Mutating a nanobody against a Bro-N domain

The target was a Bro-N domain-containing protein from Eubacteriales, possibly a single domain of the full protein. The binder was a nanobody, numbered here sequentially along its chain.

Target sequence: MDGIKTFTNKEFGTVRTIVKDGEPWFVGKDVAEILGYERTTKVISERIDDDDKFMVSSKTQSQFGIELGQRGGWLINESGLYSLILGSKLPKAKTFKR

Starting nanobody: EVQLQASGGGLVQPGGSLRLSCAASGISVRSSSMSWYRQAPGKQREVVATIGALFFIYYQDSVEGRFTISRDMAKNTVYLQMNSLKPEDTAVYFCNAKPLLSPSLEYWGQGTQVTVSS

The predicted pose of the binder on its target:
């Protein structure tokens, strides 16, 4: 892992992010909640391709320096994030759809 | 056919500046994650900076504050402005592209040599 960064966008908000080999892996729950999804784990599991997501277990999350809860959580890349944006009705998501 | 043409390298004294360019064809820099990597002799290739397709920008800790990644949509080109160069920045620099909608695809340009020496 190249490091942990908090990514903050003025219009989108703050998302915990891990950088791996120059690629951003966003905490999926953070993004999904910002976009208004209720069942964040389910939507990430069902809508995002396996290549666009990575599960961090409860055992390994401390090694990444990130707290994802007792069950761990999904990290998603930009392609996965884009998939969630396309499904969102939030006004902020319209800016990214163009 | 995707092509990435990296240029702008050269020999510069410590404290100097260079601007690298990566002209893309066959792929859009607007809709791709664009990165600069570098590789010094005997070392592994490492990411230097990334400008994502959405709103993500990343810099390696050693270059943050000195290097700036940017893109020009009209020229379909990505830049790396390198200021306050140090001898440890000496490496071959490579441009990399990953399309947002096909992230398993990855394209590399030819390297451009940057040498920082007094």
């Amino acid at each position: 892992m190249d490091g942990i960064k908090t990514f903050t966008n003025k219009e989108f908000g703050t998302v915990r992010t891990i950088v791996k080999d120059g690629e951003p892996w966003f905490v999926g729950k953070d993004v999904a909640e910002i976009l208004g999804y209720e069942r964040t784990t389910k939507v990430i599991s069902e809508r995002i391709d396996d290549d666009d997501k990575f599960m961090v277990s409860s055992k390994t999350q401390s090694q990444f320096g990130i707290e994802l809860g007792q069950r761990g959580g999904w990290l998603i890349n930009e392609s996965g994030l884009y998939s969630l944006i396309l499904g969102s009705k939030l006004p902020k998501a319209k800016t990214f759809k163009r | 056919e995707v092509q990435l043409q990296a240029s702008g390298g050269g020999l510069v004294q410590p404290g100097g500046s260079l601007r690298l360019s990566c002209a893309a064809s066959g792929i859009s820099v607007r809709s791709s994650s664009m990165s600069w990597y570098r590789q010094a002799p005997g070392k592994q290739r490492e990411v230097v900076a990334t400008i994502g397709a959405l709103f993500f920008i990343y810099y390696q800790d050693s270059v943050e504050g000195r290097f700036t990644i940017s893109r020009d949509m009209a020229k379909n080109t990505v830049y790396l402005q390198m200021n306050s160069l140090k001898p440890e920045d000496t490496a071959v620099y490579f441009c990399n592209a990953k399309p947002l909608l096909s992230p398993s695809l990855e394209y590399w340009g030819q390297g451009t040599q940057v040498t920082v020496s007094s």

The site on the target combined a strand surface bearing Phe7, Phe12, Val19, Pro24 and Phe26, a loop at Asp21 and Gly22, and a helix bearing Glu78, Ser79, Leu81 and Tyr82. The nanobody's CDR2 loop spanned strands and helix, while CDR3 lay mainly against the helix. All structures and outcomes here were computed, with no assay behind them.

The first mutant carried Leu101→Phe in CDR3, where the leucine rested against target Tyr82. The predicted effect on binding was essentially nil. Phenylalanine met the same tyrosine and found no other partner, so the larger ring apparently added little. Leucine stayed.

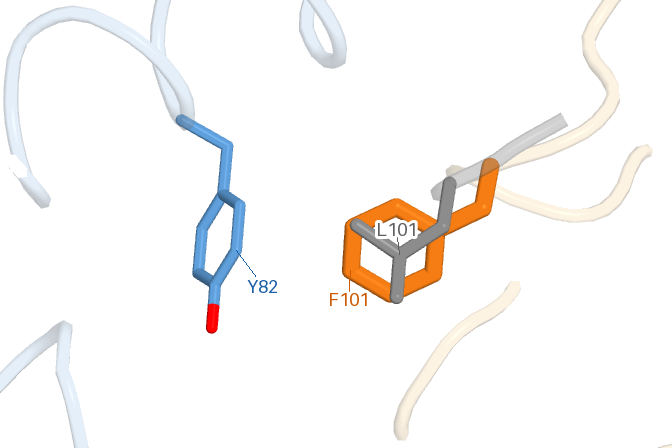
Leu101→Phe beside target Tyr82, with the old side chain in gray, the new one in orange and target residues in blue. The close-ups each come from a single predicted structure, whose polar contacts are dashed; a bond that most other predictions lack is treated as absent in the text.

Thr50→Asn changed a CDR2 residue that hydrogen-bonded to the backbone of target Gly22. There was reason to expect weaker binding from this mutant, and it was dropped. It could not be placed reliably on the target. Asparagine can also form hydrogen bonds, but its longer reach may have suited this backbone less well than threonine's hydroxyl.

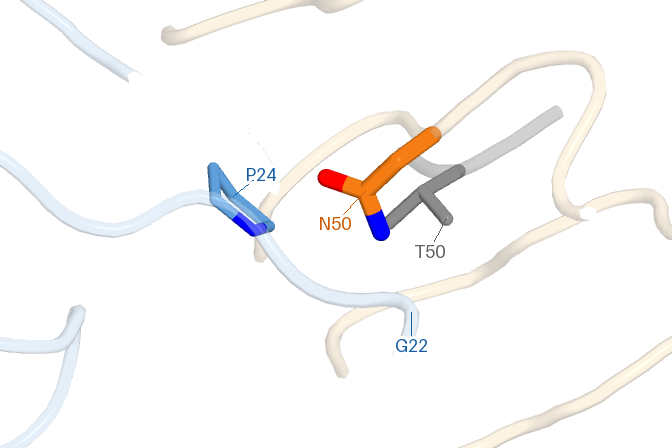
Thr50→Asn with target Gly22 and Pro24.

Phe56→Ile and Tyr59→Arg came together in CDR2. The phenylalanine lay against target Phe7, Val19, Pro24 and Phe26, while the tyrosine only grazed target Lys5. In silico, the pair left affinity about the same, and neither was kept. Ile56 just brushed target Phe7, Arg59 found no lasting partner, and the nanobody shifted. Its Ser31 reached target Tyr82, and its Leu54 met target Phe12 and traded a backbone hydrogen bond with Glu78 for one with Asn9. Other contacts with the target's Asp21 and Gly22 loop were lost. The rearrangement may have offset the missing ring.

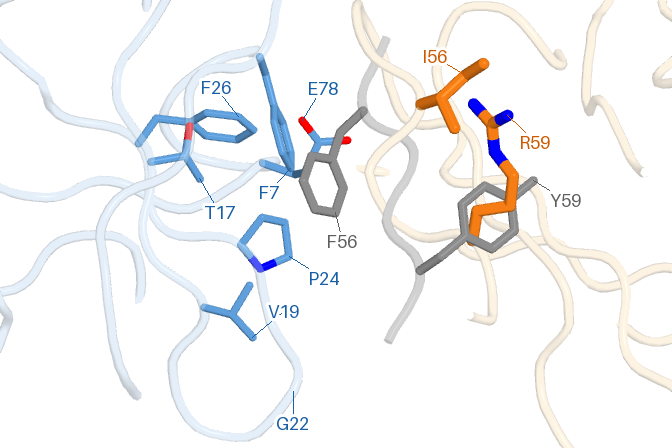
Phe56→Ile and Tyr59→Arg, with target residues including Phe7, Val19, Pro24 and Phe26.

The next mutant combined Leu54→Asn and Tyr58→Met, both in CDR2. Leu54 touched target Leu81 and Tyr82 and made a backbone hydrogen bond to Glu78, while Tyr58 covered target Val19 and Gly22. This variant was predicted to be a far worse binder than the best design so far and was discarded. No dependable pose emerged. A polar amide against a greasy patch and the loss of a flat ring were both plausible costs, but they could not be separated.

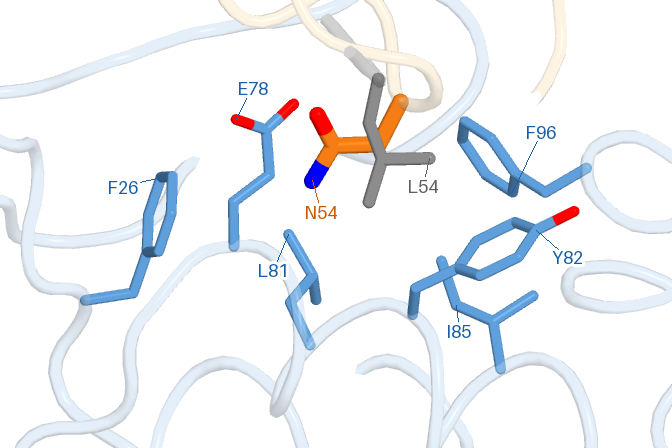
Leu54→Asn with target Glu78, Leu81, Tyr82 and Ile85.

Phe56→Met replaced the ring lying among target Phe7, Val19, Pro24 and Phe26. The predicted call was a large reduction in binding, so phenylalanine stayed. The mutant's position on the target was uncertain. Methionine is hydrophobic too, but a flexible chain probably could not stand in for a broad, rigid ring in this pose.

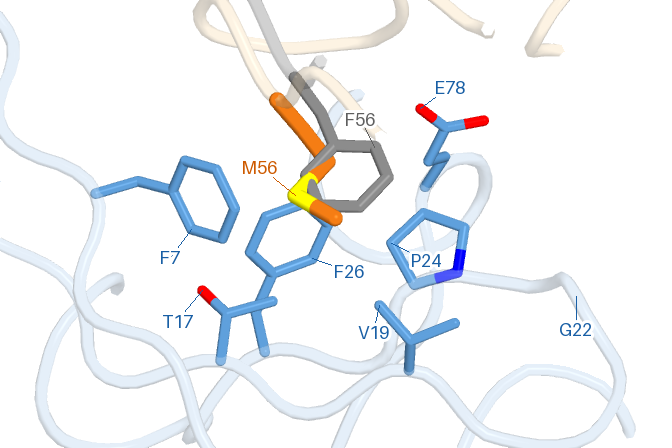
Phe56→Met with target Phe7, Val19, Pro24 and Phe26.

Thr50→Gly removed the side chain at the residue bonded to the backbone of target Gly22. Its predicted effect was unfavorable, and it was set aside. The complex could not be modelled with confidence. Glycine offers no hydroxyl and makes a backbone more flexible, and either could have loosened the fit.

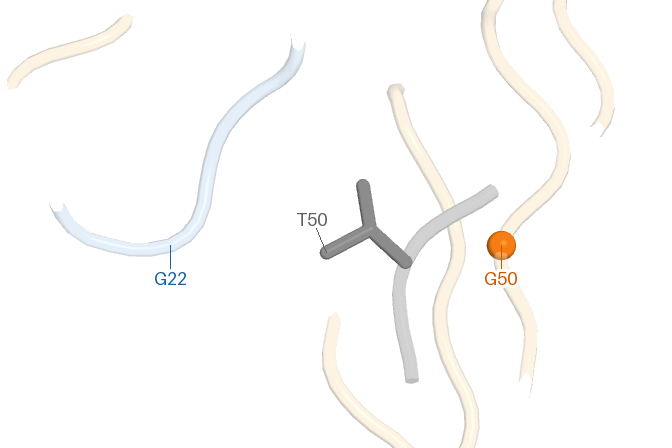
Thr50→Gly beside target Gly22.

Tyr58→Trp was paired with Leu100→Val. Tyr58 covered target Val19 and Gly22, while Leu100, in CDR3, lay against target Glu78, Ser79 and Tyr82 and made a backbone hydrogen bond to Ser79. There was reason to expect stronger binding, and this became the best design so far. Trp58 covered the same residues with a broader ring. Val100 kept the hydrogen bond and the packing against Glu78 and Tyr82. Elsewhere, binder Leu54 gained target Ile85 and binder Phe55 gained target Phe26, though binder Tyr37 lost its hydrogen bond to target Asp21. Hydrophobic packing may have improved overall, but this mutant alone could not show which mutation was responsible.

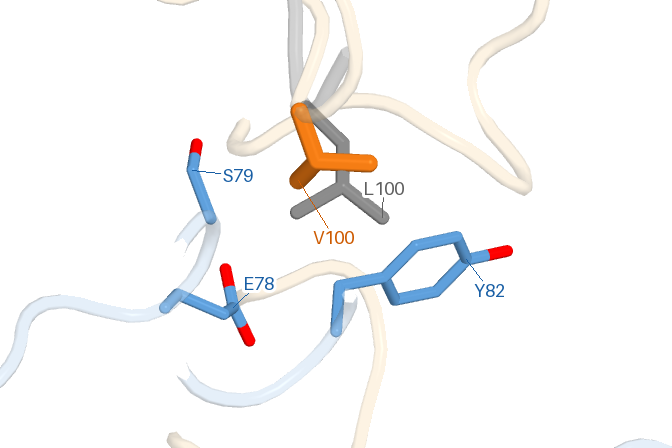
Leu100→Val with target Glu78, Ser79 and Tyr82.

On that new background came Phe56→Gly with Lys98→Gln. Phe56 now rested on target Phe7, Val19 and Pro24, and Lys98, in CDR3, formed a salt bridge with target Glu23. In silico, the pair lowered affinity sharply and was rejected. There was no trustworthy pose to inspect. Removing the ring and neutralizing the charge could each have contributed.

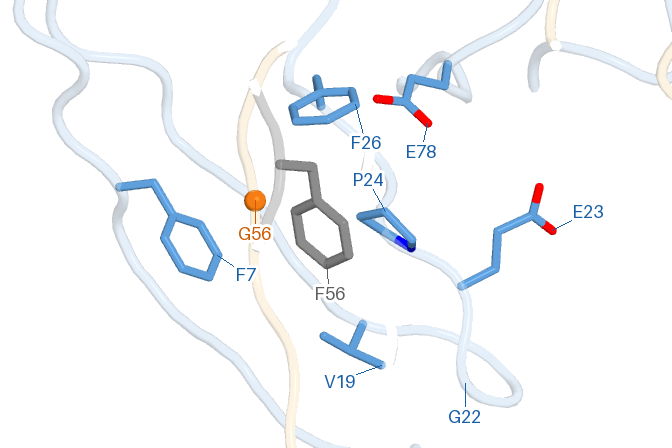
Phe56→Gly with target Phe7, Val19, Glu23 and Pro24.

Another mutant joined Gly52→Pro to Phe56→Gly. Gly52, in CDR2, had only fleeting contact with target Glu78, while Phe56 sat on the target's hydrophobic strand surface. This variant was modelled as a much poorer binder than the best design so far and was not kept. Its placement was unresolved. Proline may have distorted the loop, although the absent ring could have been enough by itself.

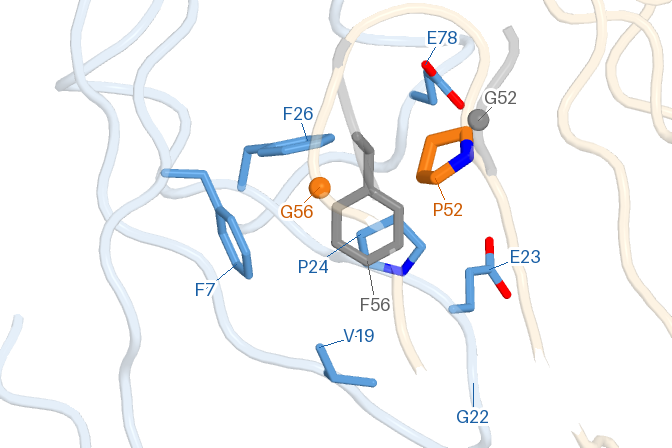
Gly52→Pro and Phe56→Gly, with target residues including Phe7, Val19, Pro24 and Glu78.

Thr50→Leu and Phe56→Leu changed both the hydrogen-bond partner of target Gly22 and the ring on target Phe7, Val19 and Pro24. The prediction was reduced binding, and the pair was dropped. Leu50 leaned on target Pro24, and Leu56 touched target Phe7, Thr17, Pro24 and Phe26. New contacts appeared elsewhere, including a hydrogen bond from binder Ser33 to target Glu78. However, the bond to Gly22 was gone, and binder Leu54 lost both its bond to target Glu78 and its contact with Ile85. The gains apparently did not repay the losses.

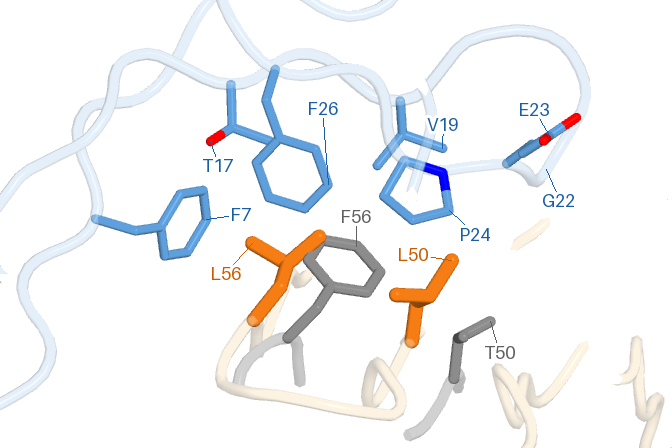
Thr50→Leu and Phe56→Leu, with target residues including Phe7, Thr17, Gly22, Pro24 and Phe26.

Phe56→Leu was then made alone, at the same contact with target Phe7, Val19 and Pro24. Its predicted effect was strongly unfavorable, so it too was discarded. No convincing pose was found. Leucine probably filled the space less well than the ring. The milder loss alongside Leu50 suggested that neighboring mutations do not simply add up.

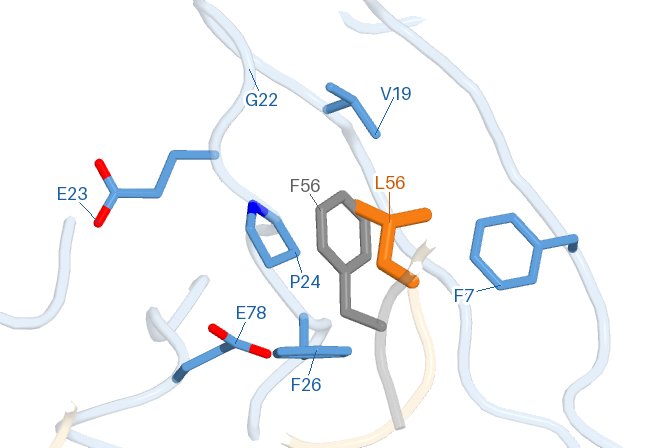
Phe56→Leu with target Phe7, Val19, Pro24 and Phe26.

Trp58→Tyr restored the original residue over target Val19 and Gly22 while keeping Val100. There was reason to expect weaker binding, and tryptophan stayed. The mutant gave no reliable pose. This reversal isolated position 58: with Val100 present, the larger ring mattered, perhaps because it covered more of the surface left open by glycine's lack of a side chain. It offered no evidence that Val100 helped by itself.

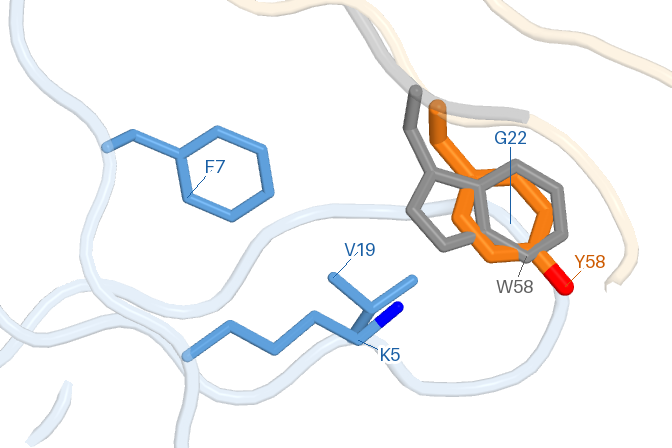
Trp58→Tyr with target Lys5, Phe7, Val19 and Gly22.

Phe56→Asp put an acid in place of the ring on target Phe7, Val19 and Pro24. In silico, affinity fell steeply, and the mutation was rejected. The binding arrangement could not be established. Burying a carboxylate among nonpolar residues is costly, and nearby target Glu23 may have added repulsion.

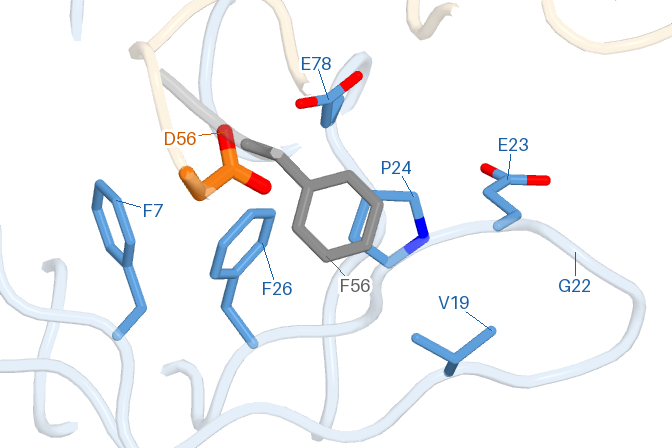
Phe56→Asp with target Phe7, Val19, Glu23 and Pro24.

Leu54→Ile altered the residue that touched target Leu81, Tyr82 and Ile85 and hydrogen-bonded through its backbone to Glu78. This variant was predicted to be a better binder and took over as the best design so far. Isoleucine preserved all those interactions and also packed against target Glu78 and Phe96. The two side chains are equal in size, so the gain probably came from shape, with isoleucine's branch nearer the backbone fitting this hydrophobic patch more snugly.

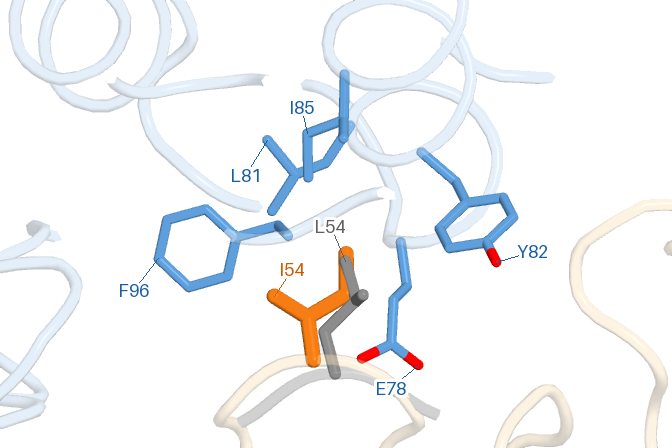
Leu54→Ile with target Glu78, Leu81, Tyr82, Ile85 and Phe96.

Ser31→Met lengthened a CDR1 residue that had no consistent contact with the target. The predicted call was little or no change in binding, so serine stayed. Met31 reached target Tyr82, and binder Val100 picked up packing against target Ser79. These new contacts brought no clear benefit, perhaps because holding a flexible methionine in place has its own cost.

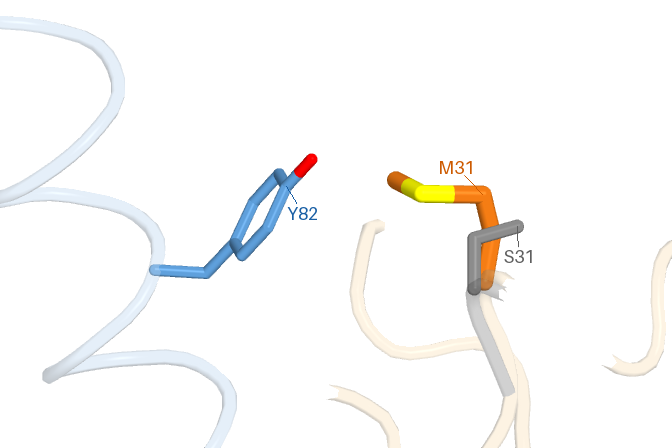
Ser31→Met beside target Tyr82.

Ser31→Phe placed a ring at that same unengaged position. Its predicted effect was favorable, and the mutant became the best design so far. Phe31 lay against both Tyr82 and Arg98 of the target, and binder Arg30 gained a hydrogen bond to the backbone of target Phe96. Binder Val100 shifted its packing from target Glu78 to Ser79. A rigid aromatic face suits both tyrosine and arginine, and bridging them may have achieved what methionine did not.

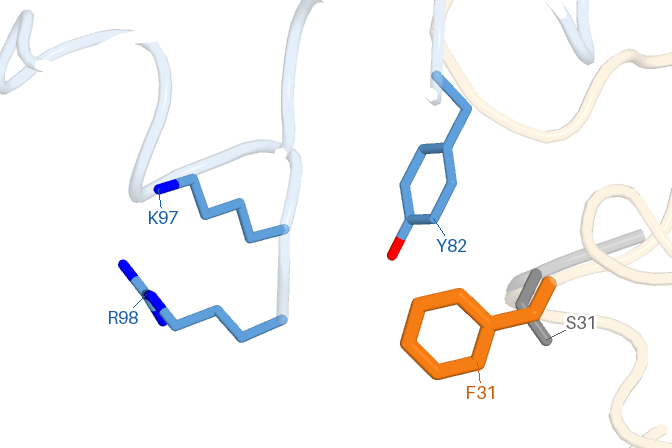
Ser31→Phe with target Tyr82, Lys97 and Arg98.

Thr50→Asp introduced a charge at the residue hydrogen-bonded to the backbone of target Gly22. There was reason to expect much weaker binding, and threonine stayed. The mutant could not be positioned with any certainty. Aspartate normally cannot donate a hydrogen bond to a backbone carbonyl, and target Asp21 and Glu23 already made this region acidic, which may explain the size of the loss.

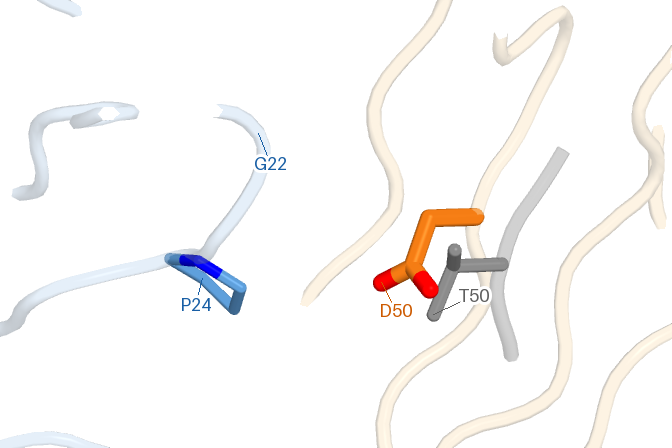
Thr50→Asp with target Gly22 and Pro24.

Trp58→Pro replaced the ring covering target Val19 and Gly22. In silico, it greatly lowered affinity and was discarded. No credible pose was obtained. Proline offers far less surface and lacks a backbone NH, so it may have both uncovered the target and disturbed the binder's strand.

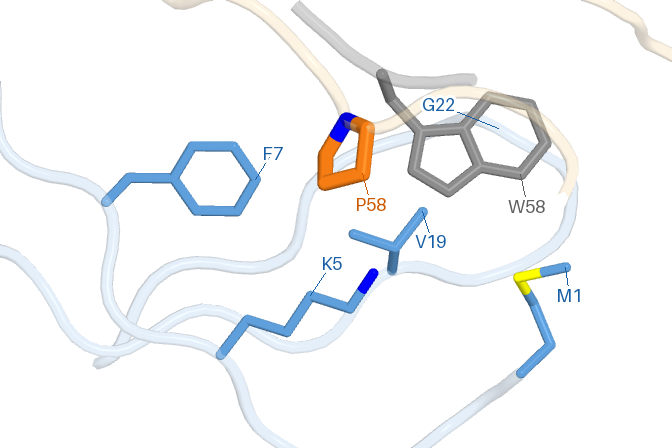
Trp58→Pro laid onto the earlier design's pose, with target residues including Phe7, Val19 and Gly22.

The best design overall carried Ser31→Phe, Leu54→Ile, Tyr58→Trp and Leu100→Val. It was predicted to bind far better than the starting nanobody, although confidence in its modelled interface was only moderate.

Final nanobody: EVQLQASGGGLVQPGGSLRLSCAASGISVRFSSMSWYRQAPGKQREVVATIGAIFFIWYQDSVEGRFTISRDMAKNTVYLQMNSLKPEDTAVYFCNAKPVLSPSLEYWGQGTQVTVSS

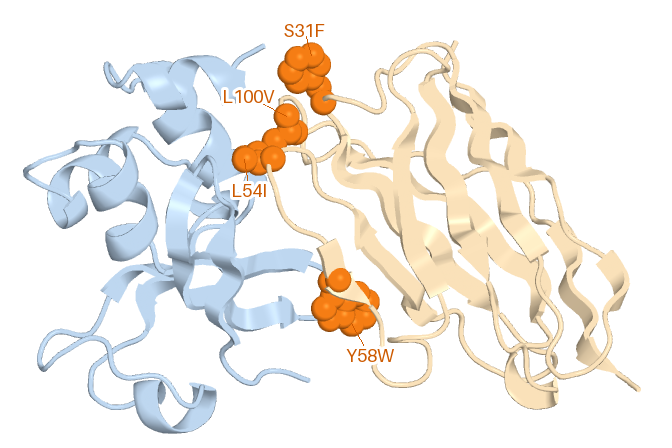
The whole final complex, with the target in pale blue, the binder in pale orange and side chains that differ from the start as orange spheres.

For this target, the predictions favored a hydrophobic CDR2 with closely matched shapes: isoleucine at 54 against target Leu81, Tyr82, Ile85 and Phe96, phenylalanine at 56 on target Phe7, Val19 and Pro24, and tryptophan at 58 over target Val19 and Gly22. They also favored the small hydroxyl-bearing threonine at 50 for the backbone of target Gly22, and an aromatic ring at 31 against target Tyr82 and Arg98. Binder position 101 accepted leucine or phenylalanine. Binder Phe55 on the target's strands, Val100 on its helix and the salt bridge from Lys98 to target Glu23 completed much of the interface, but their separate worth was not established.

The predictions argued against acids at binder positions 50 and 56, asparagine or glycine at 50, and shrinking the ring at 58. They also disfavored giving up the ring at 56, a loss tolerated only in a double mutant that shifted its pose.